The target is a DUF3310 domain-containing protein from Peptoniphilus.

Target sequence: MTDFKTPSHYVLEDGSDSMAVLAKILGEEQYVGFLRGNAFKYLIRYALKGGLEDLYKAEDYVARLAAYEAERMKK

Starting antibody Fv, numbered sequentially along each chain: VH: QVQLQESGPGLVKPSETLSLTCTVSGGSIDDDYVIWTWIRQSPGKGLEWIGHIYSSGETDYNPSLKSRLTISIDTSKTQFSLKLSSVTAADTAIYYCVRISYPHPRYIWGQGTMVTVSS VL: DIQMTQSPSSLSASVGDRVTITCQASQDVDDDLNWYQQKPGKAPKLLIYDAFILQTGVPSRFSGSGSGTDFTFTISSLQPEDIATYFCQHTYERPWAFGGGTKVEIK

Structure prediction before any mutation:
Amino acid sequence: MTDFKTPSHYVLEDGSDSMAVLAKILGEEQYVGFLRGNAFKYLIRYALKGGLEDLYKAEDYVARLAAYEAERMKK
Amino acid sequence: QVQLQESGPGLVKPSETLSLTCTVSGGSIDDDYVIWTWIRQSPGKGLEWIGHIYSSGETDYNPSLKSRLTISIDTSKTQFSLKLSSVTAADTAIYYCVRISYPHPRYIWGQGTMVTVSS
Amino acid sequence: DIQMTQSPSSLSASVGDRVTITCQASQDVDDDLNWYQQKPGKAPKLLIYDAFILQTGVPSRFSGSGSGTDFTFTISSLQPEDIATYFCQHTYERPWAFGGGTKVEIK
């Protein structure tokens, strides 16, 4: 059916962004893979069915990936 | 902070044209990453997406309303509008204007305006 | 067109209870599923987008899961301020469509 499913308790009490929580749980390499994989998914969806929203979603994942990599490189 | 406010007549006669304006304050309406949206809510149909317009003027309409519907944008007045022709009682609803921004999606809703279609 | 079937239409629960609401899409909508909260006299407020991603500023007791056709919204510990009607919505294709809503009340 789907091979990606976020458990309902990923969101912590402190109201942290779901993505920040996911990054902590997955660790660096898996989180980078998750971001890159989703960027590809939305580009493919755009190529198949169109829709500017899917381009924006792909852009969001690329931006998150770039920010994460930039921060990682400082360390 | 961006705010949206709907305005227009609260009562419209059957067969006439419903006309609403959404006034946007606290920001520009000329943003390529935003869609300007109309949604209505009625007891009979619940929440219903009407359509949206980009700052470019390009529109996307609910097919069920498309033949009667025009959404327009006026960047100089920081407004976008809705016209729905040939209204009937089925068009009685609370009408909301909504700003949806990307890529980190954020939704800003107006307070809603009640429109009653009645003789 | 894709229809959203939301259940239950209403529920009553005690403060502290876990509340679960479901939505079923008539066709695969991938993860393009939003959850909204609407309090009386107010516009809906987006809580969750893309099935599971919590909107900024939304309390962590709210969560969402699912993909494809079956989606679940959960309040882990119901609070008095959570009295509202909750709606799902898909944005997978035009027209966008909402579920019928779930009214949540405190016993």

All structures and binding outcomes here are computational predictions, not measurements.

The first step combines heavy-chain P103→I with light-chain D32→S and L54→P. P103 rests against target Y56 and D60, D32 forms salt bridges with target R45 and K57, and L54's backbone hydrogen-bonds to target S18. Predicted affinity falls sharply, with no reliable pose. Serine lacks the charge and proline the backbone NH, so either could contribute.

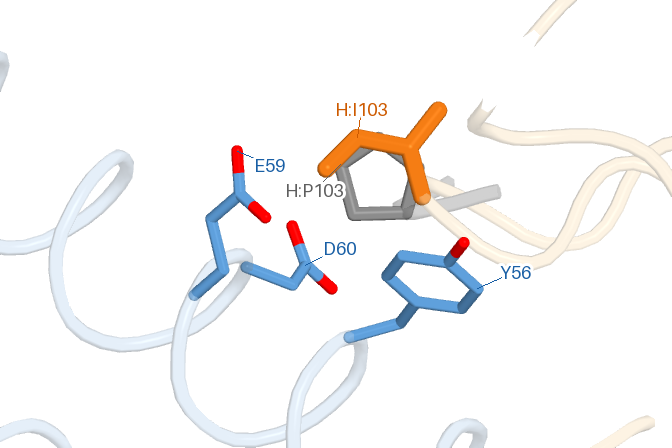
Heavy-chain P103→I near target Y56, E59 and D60, with the old side chain gray, the new one orange and target residues blue. Each close-up shows one of several predicted models, with close polar atoms joined by dashes; the discussion ignores those that don't recur across predictions.

Again from the starting design come light-chain D50→W and Y92→E. D50 pairs with target K57, while Y92 lies against target K49 and makes a backbone hydrogen bond to it. The pair is predicted to weaken binding greatly. No dependable pose emerges, but losing a charge partner and an aromatic surface together is plausibly costly.

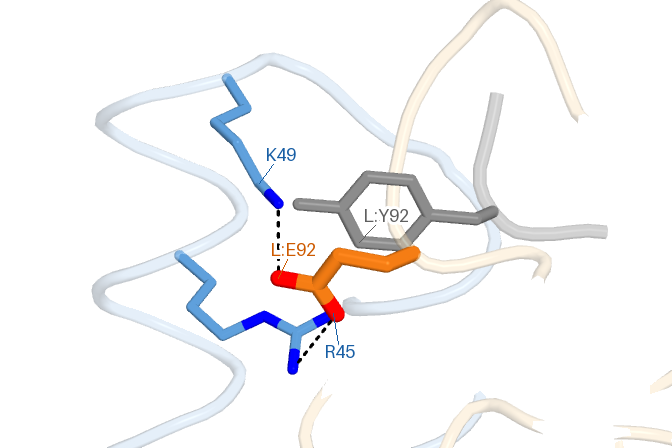
Light-chain Y92→E beside target R45 and K49.

Heavy-chain Y102→T replaces a ring lying on target E53 and Y56, and light-chain D31→R replaces an acid bonded to target K41 and Y42. This is expected to hurt badly, and the binder's placement becomes uncertain. Arginine may be repelled by target K41, and threonine offers less packing surface.

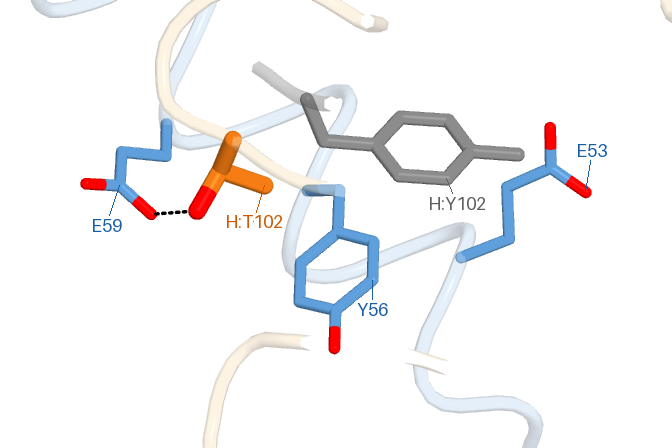
Heavy-chain Y102→T with target E53, Y56 and E59.

Light-chain D30→T and D32→S change acids that between them engage target K41, R45 and K57. Predicted affinity drops steeply, again without a trustworthy pose. Small hydroxyl side chains probably cannot replace carboxylates against this basic patch.

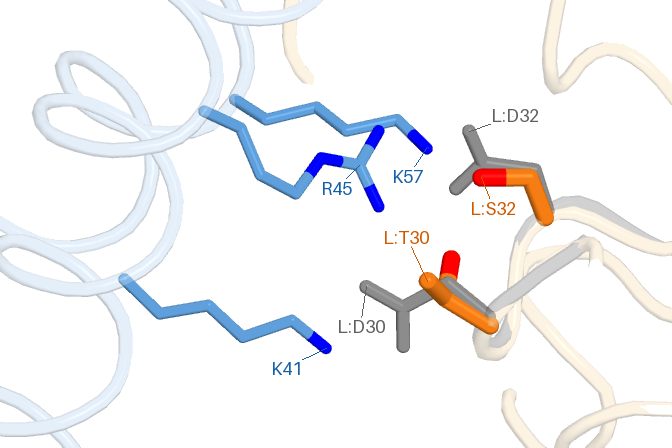
Light-chain D30→T and D32→S near target K41, R45 and K57.

Next are heavy-chain Y33→R and S101→E. Y33 packs against target Y56 and E59 and hydrogen-bonds to the latter; S101 has no lasting contact. The step is predicted to strengthen binding, and both edits enter the best design so far. R33 still lies against target Y56 and now forms a salt bridge with E59. That pairing is the likelier cause, although E101, which makes no steady contact, could act indirectly.

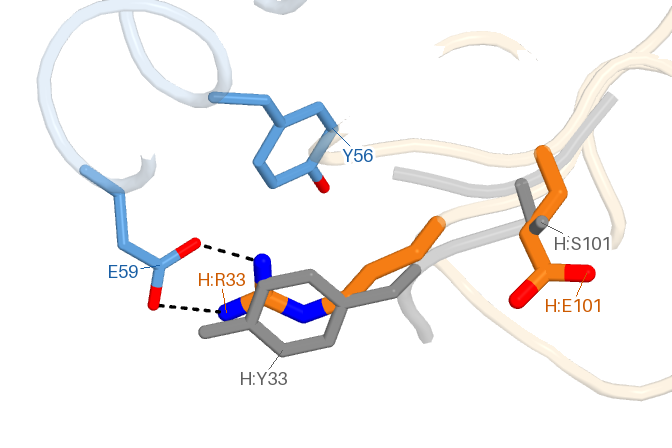
Heavy-chain Y33→R and S101→E, shown with target Y56 and E59.

On this new base, light-chain D30→M alters a charge partner of target K41 and R45, and light-chain Q55→E alters a residue without stable target contact. Together they are predicted to impair binding. Methionine packs against the same basic residues but cannot balance their charge, and light-chain D32 loses its bridge to target K57. Packing seems a poor substitute for ion pairing here.

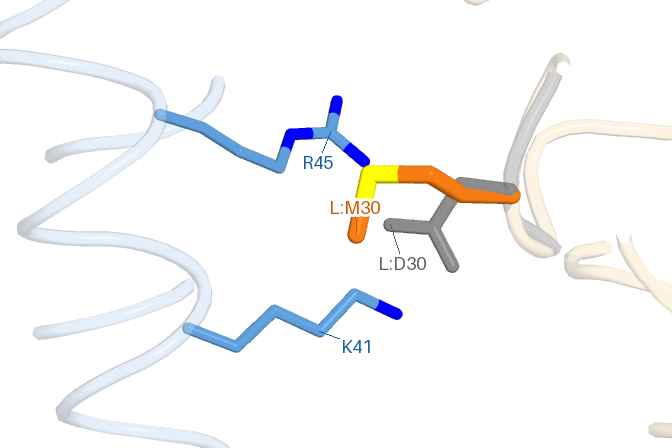
Light-chain D30→M beside target K41 and R45.

The following step makes light-chain Y49→N, D50→G and F52→Y. Y49 grazes target R64, D50 pairs with target K57, and F52 makes a backbone hydrogen bond to target S18. Predicted affinity falls. The binder shifts, none of the new residues holds a contact, and light-chain D31 separates from target K41. The lost salt bridges likely outweigh new packing between heavy-chain Y54 and target L52.

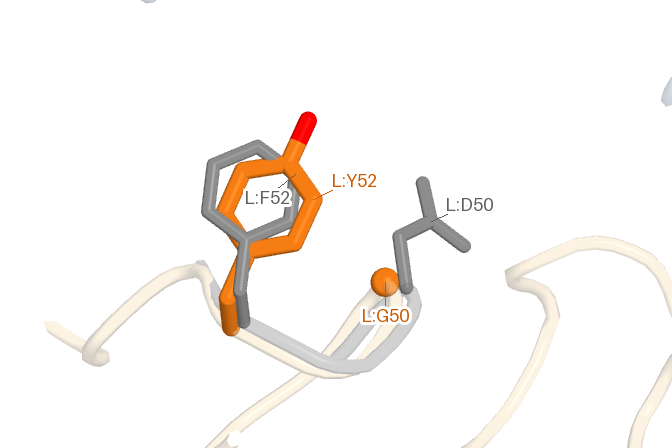
Light-chain F52→Y and D50→G, with no target residue close enough to draw.

Heavy-chain R33→E reverses the charge facing target E59 and Y56, while heavy-chain Y54→N replaces a hydrogen-bond partner of target E53. A large weakening of binding is predicted, and no pose is well defined. Glutamate probably meets repulsion from target E59, while asparagine may be too short to reach E53.

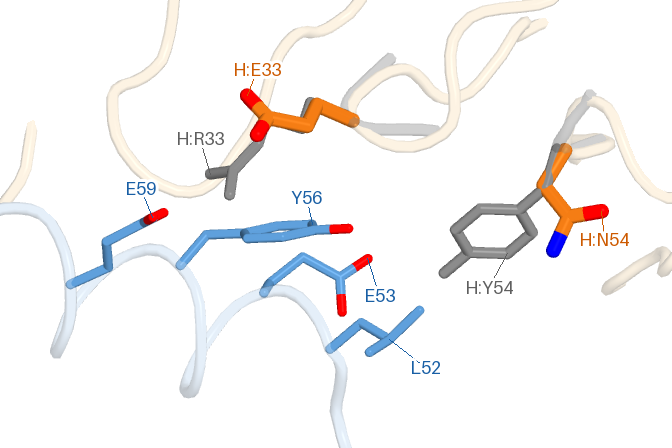
Heavy-chain R33→E and Y54→N near target L52, E53, Y56 and E59.

Heavy-chain Y54→N, at the target E53 contact, now comes with light-chain D30→V, at the bridges to target K41 and R45. The combination is expected to hurt. In a shifted pose, N54 loses touch with the target, V30 only brushes target R45, and light-chain D32 releases target K57. The milder loss suggests that the charge reversal mattered in the previous step, though the companion edits differ.

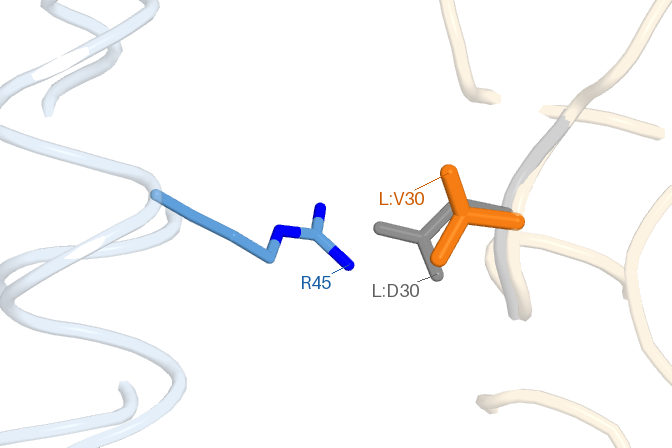
Light-chain D30→V beside target R45.

Heavy-chain R33→W, Y54→D and R106→G follow. R33 engages target Y56 and E59, Y54 bonds to target E53, and R106 has no persistent contact. Predicted affinity plunges, leaving no credible pose. All three edits make the binder more negative, which probably suits the target's acidic E53 and E59 poorly.

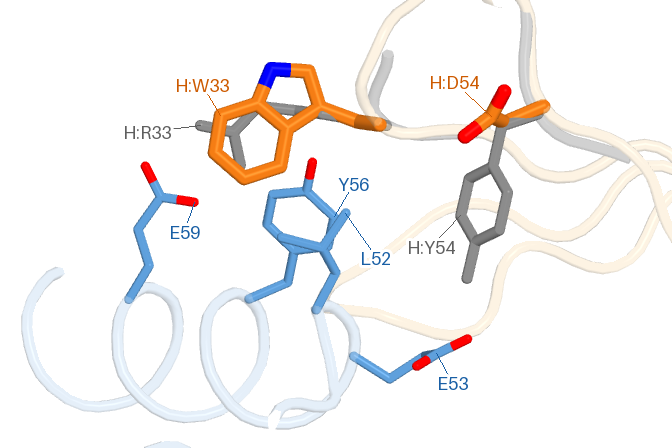
Heavy-chain R33→W and Y54→D with target L52, E53, Y56 and E59.

Heavy-chain R106→Y changes that same noncontacting arginine, and light-chain R94→Y changes one paired with target E53. This step is predicted to weaken binding. The pose moves, Y106 stays out of contact, and Y94 offers target E53 only a hydrogen bond, suggesting that this glutamate prefers a positive partner.

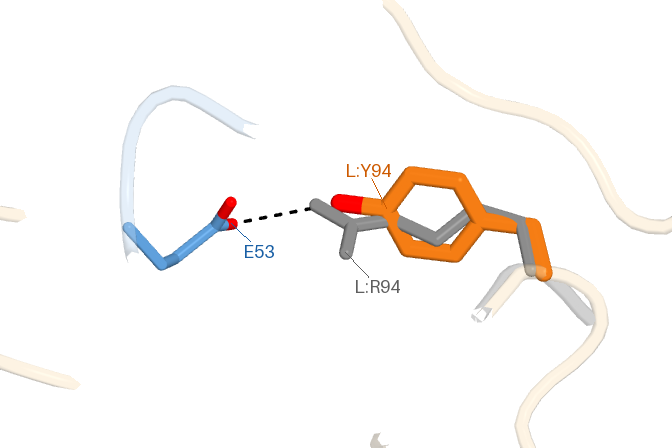
Light-chain R94→Y beside target E53.

Heavy-chain Y102→E and light-chain Y92→L replace rings lying on target E53 and Y56 and on target R45 and K49, respectively. Predicted affinity declines. As the binder repositions, E102 only skims target E53, L92 scarcely reaches R45 and K49, and heavy-chain D32 loses its backbone bond to target Y56. Reduced packing and an acid placed beside an acid are both plausible causes.

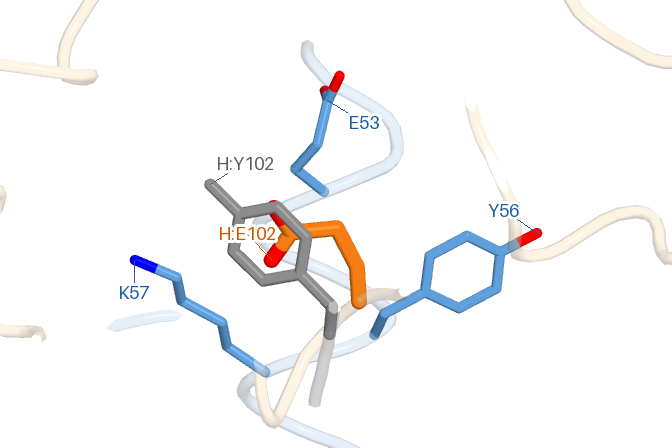
Heavy-chain Y102→E near target E53, Y56 and K57.

Heavy-chain P103→I, against target Y56 and D60, is now paired with light-chain F52→I, at the backbone bond to target S18. The edits are predicted to impair binding. I103 keeps its neighbors, but I52 disengages, and the altered pose breaks the bonds from heavy-chain D32 to target Y56 and light-chain D32 to target K57. Proline may help shape its loop, and the phenylalanine may steady the light chain's position.

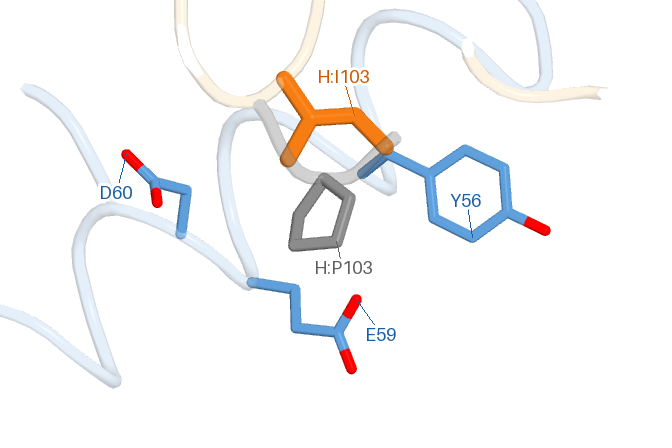
Heavy-chain P103→I with target Y56, E59 and D60.

The next edits are heavy-chain H104→R and light-chain R94→K. H104 by now only grazes target D60, and R94 pairs with target E53. Predicted affinity rises, and the best design so far takes both. In an adjusted pose, K94 preserves the E53 bridge, while R104 packs against target D60 and R64 and forms a salt bridge with D60. That bridge probably outweighs repulsion from R64, though neither edit is tested alone.

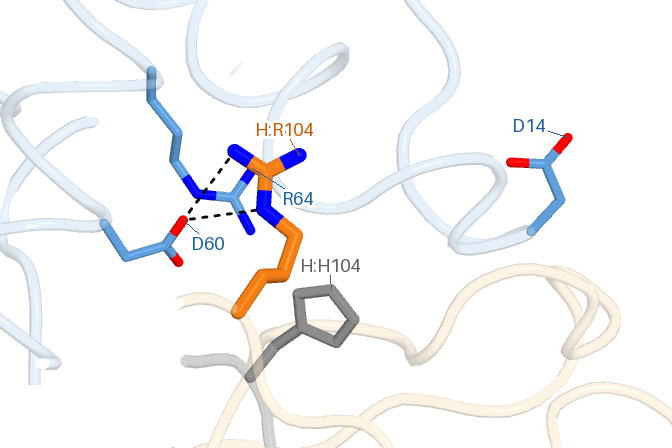
Heavy-chain H104→R near target D14, D60 and R64.

From there, heavy-chain Y102→L changes the packing on target E53 and Y56, and light-chain I53→R changes a light contact with target S18, M19, Y61 and R64. This is expected to hurt. L102 keeps its packing partners. R53 lies on target M19 and hydrogen-bonds to Y61, but brings positive charge near R64, and light-chain F52 comes off target F34. The arginine is therefore the likelier liability.

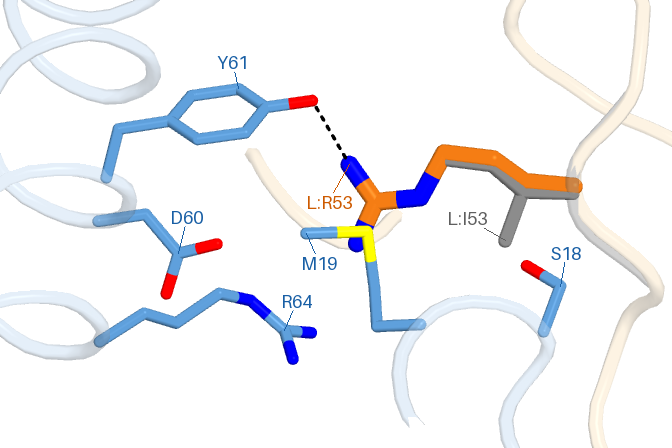
Light-chain I53→R among target S18, M19, D60, Y61 and R64.

Heavy-chain D32→I and I35→A accompany light-chain D32→W. The heavy-chain residues respectively make a backbone bond to target Y56 and brush target E53; the light-chain acid pairs with target R45 and K57. Binding is predicted to weaken severely. I32 keeps the backbone bond and A35 makes no contact. W32 settles against target Y42, K57 and Y61, but the binder shifts and heavy-chain R104 leaves target D60. The ring's bulk and missing charge probably cost more than its packing returns.

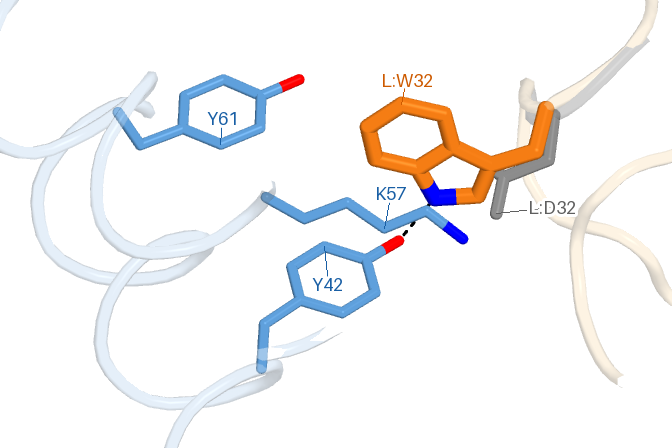
Light-chain D32→W with target Y42, K57 and Y61.

Heavy-chain Y102→I joins light-chain D31→I and W96→R. Y102 lies on target E53 and Y56, D31 bonds to target K41 and Y42, and W96 just reaches target E53. The step is predicted to improve binding, and all three edits are kept. I102 retains the packing, I31 meets target F34, and R96 forms a salt bridge with E53. In the shifted pose, light-chain D32 engages target K41 and Y42, which may explain why D31 can be spared. The hydrophobic contact and new ion pair both plausibly help, but their shares are unknown.

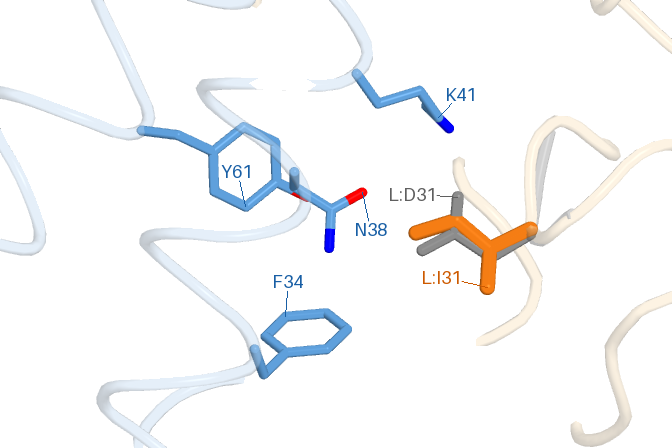
Light-chain D31→I near target F34, N38, K41 and Y61.

This design is the best overall, with a confidently modelled interface and much stronger predicted binding than the start. It carries heavy-chain Y33→R, S101→E, Y102→I and H104→R, and light-chain D31→I, R94→K and W96→R.

Final sequence: VH: QVQLQESGPGLVKPSETLSLTCTVSGGSIDDDRVIWTWIRQSPGKGLEWIGHIYSSGETDYNPSLKSRLTISIDTSKTQFSLKLSSVTAADTAIYYCVRIEIPRPRYIWGQGTMVTVSS VL: DIQMTQSPSSLSASVGDRVTITCQASQDVDIDLNWYQQKPGKAPKLLIYDAFILQTGVPSRFSGSGSGTDFTFTISSLQPEDIATYFCQHTYEKPRAFGGGTKVEIK

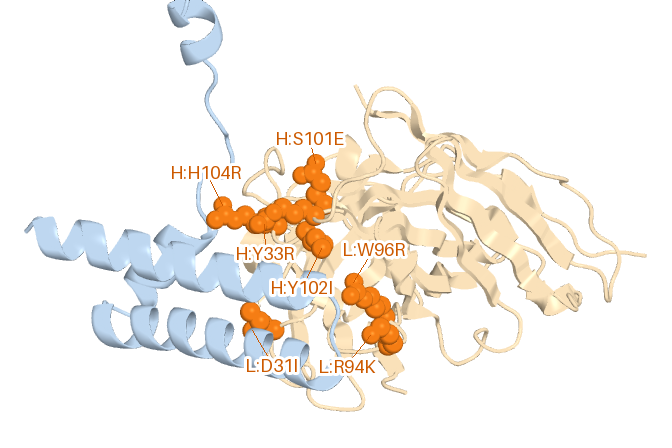
The final complex, with the target pale blue, the binder pale orange and side chains that differ from the start as orange spheres.

For this target, the predictions favor matching two oppositely charged patches, although every step changes several residues and individual roles remain inferred. Acidic target E53, E59 and D60 suit long basic side chains, supplied by light-chain R96 and heavy-chain R33 and R104. Basic target K41, R45 and K57 suit aspartates at light-chain 30, 32 and 50; every variant replacing one of these is predicted to bind more weakly.

Around those charges, the predictions favor nonpolar packing: heavy-chain I102 and P103 on target Y56, light-chain I31 on target F34, and light-chain F52 on target S18, M19, L22 and F34. Tyrosines are favored at heavy-chain 54, by target L52 and E53, and at light-chain 92, by target K49. They disfavor acids at heavy-chain 33, 54 and 102, arginine at light-chain 31 or 53, and giving up a key salt bridge for bulk alone.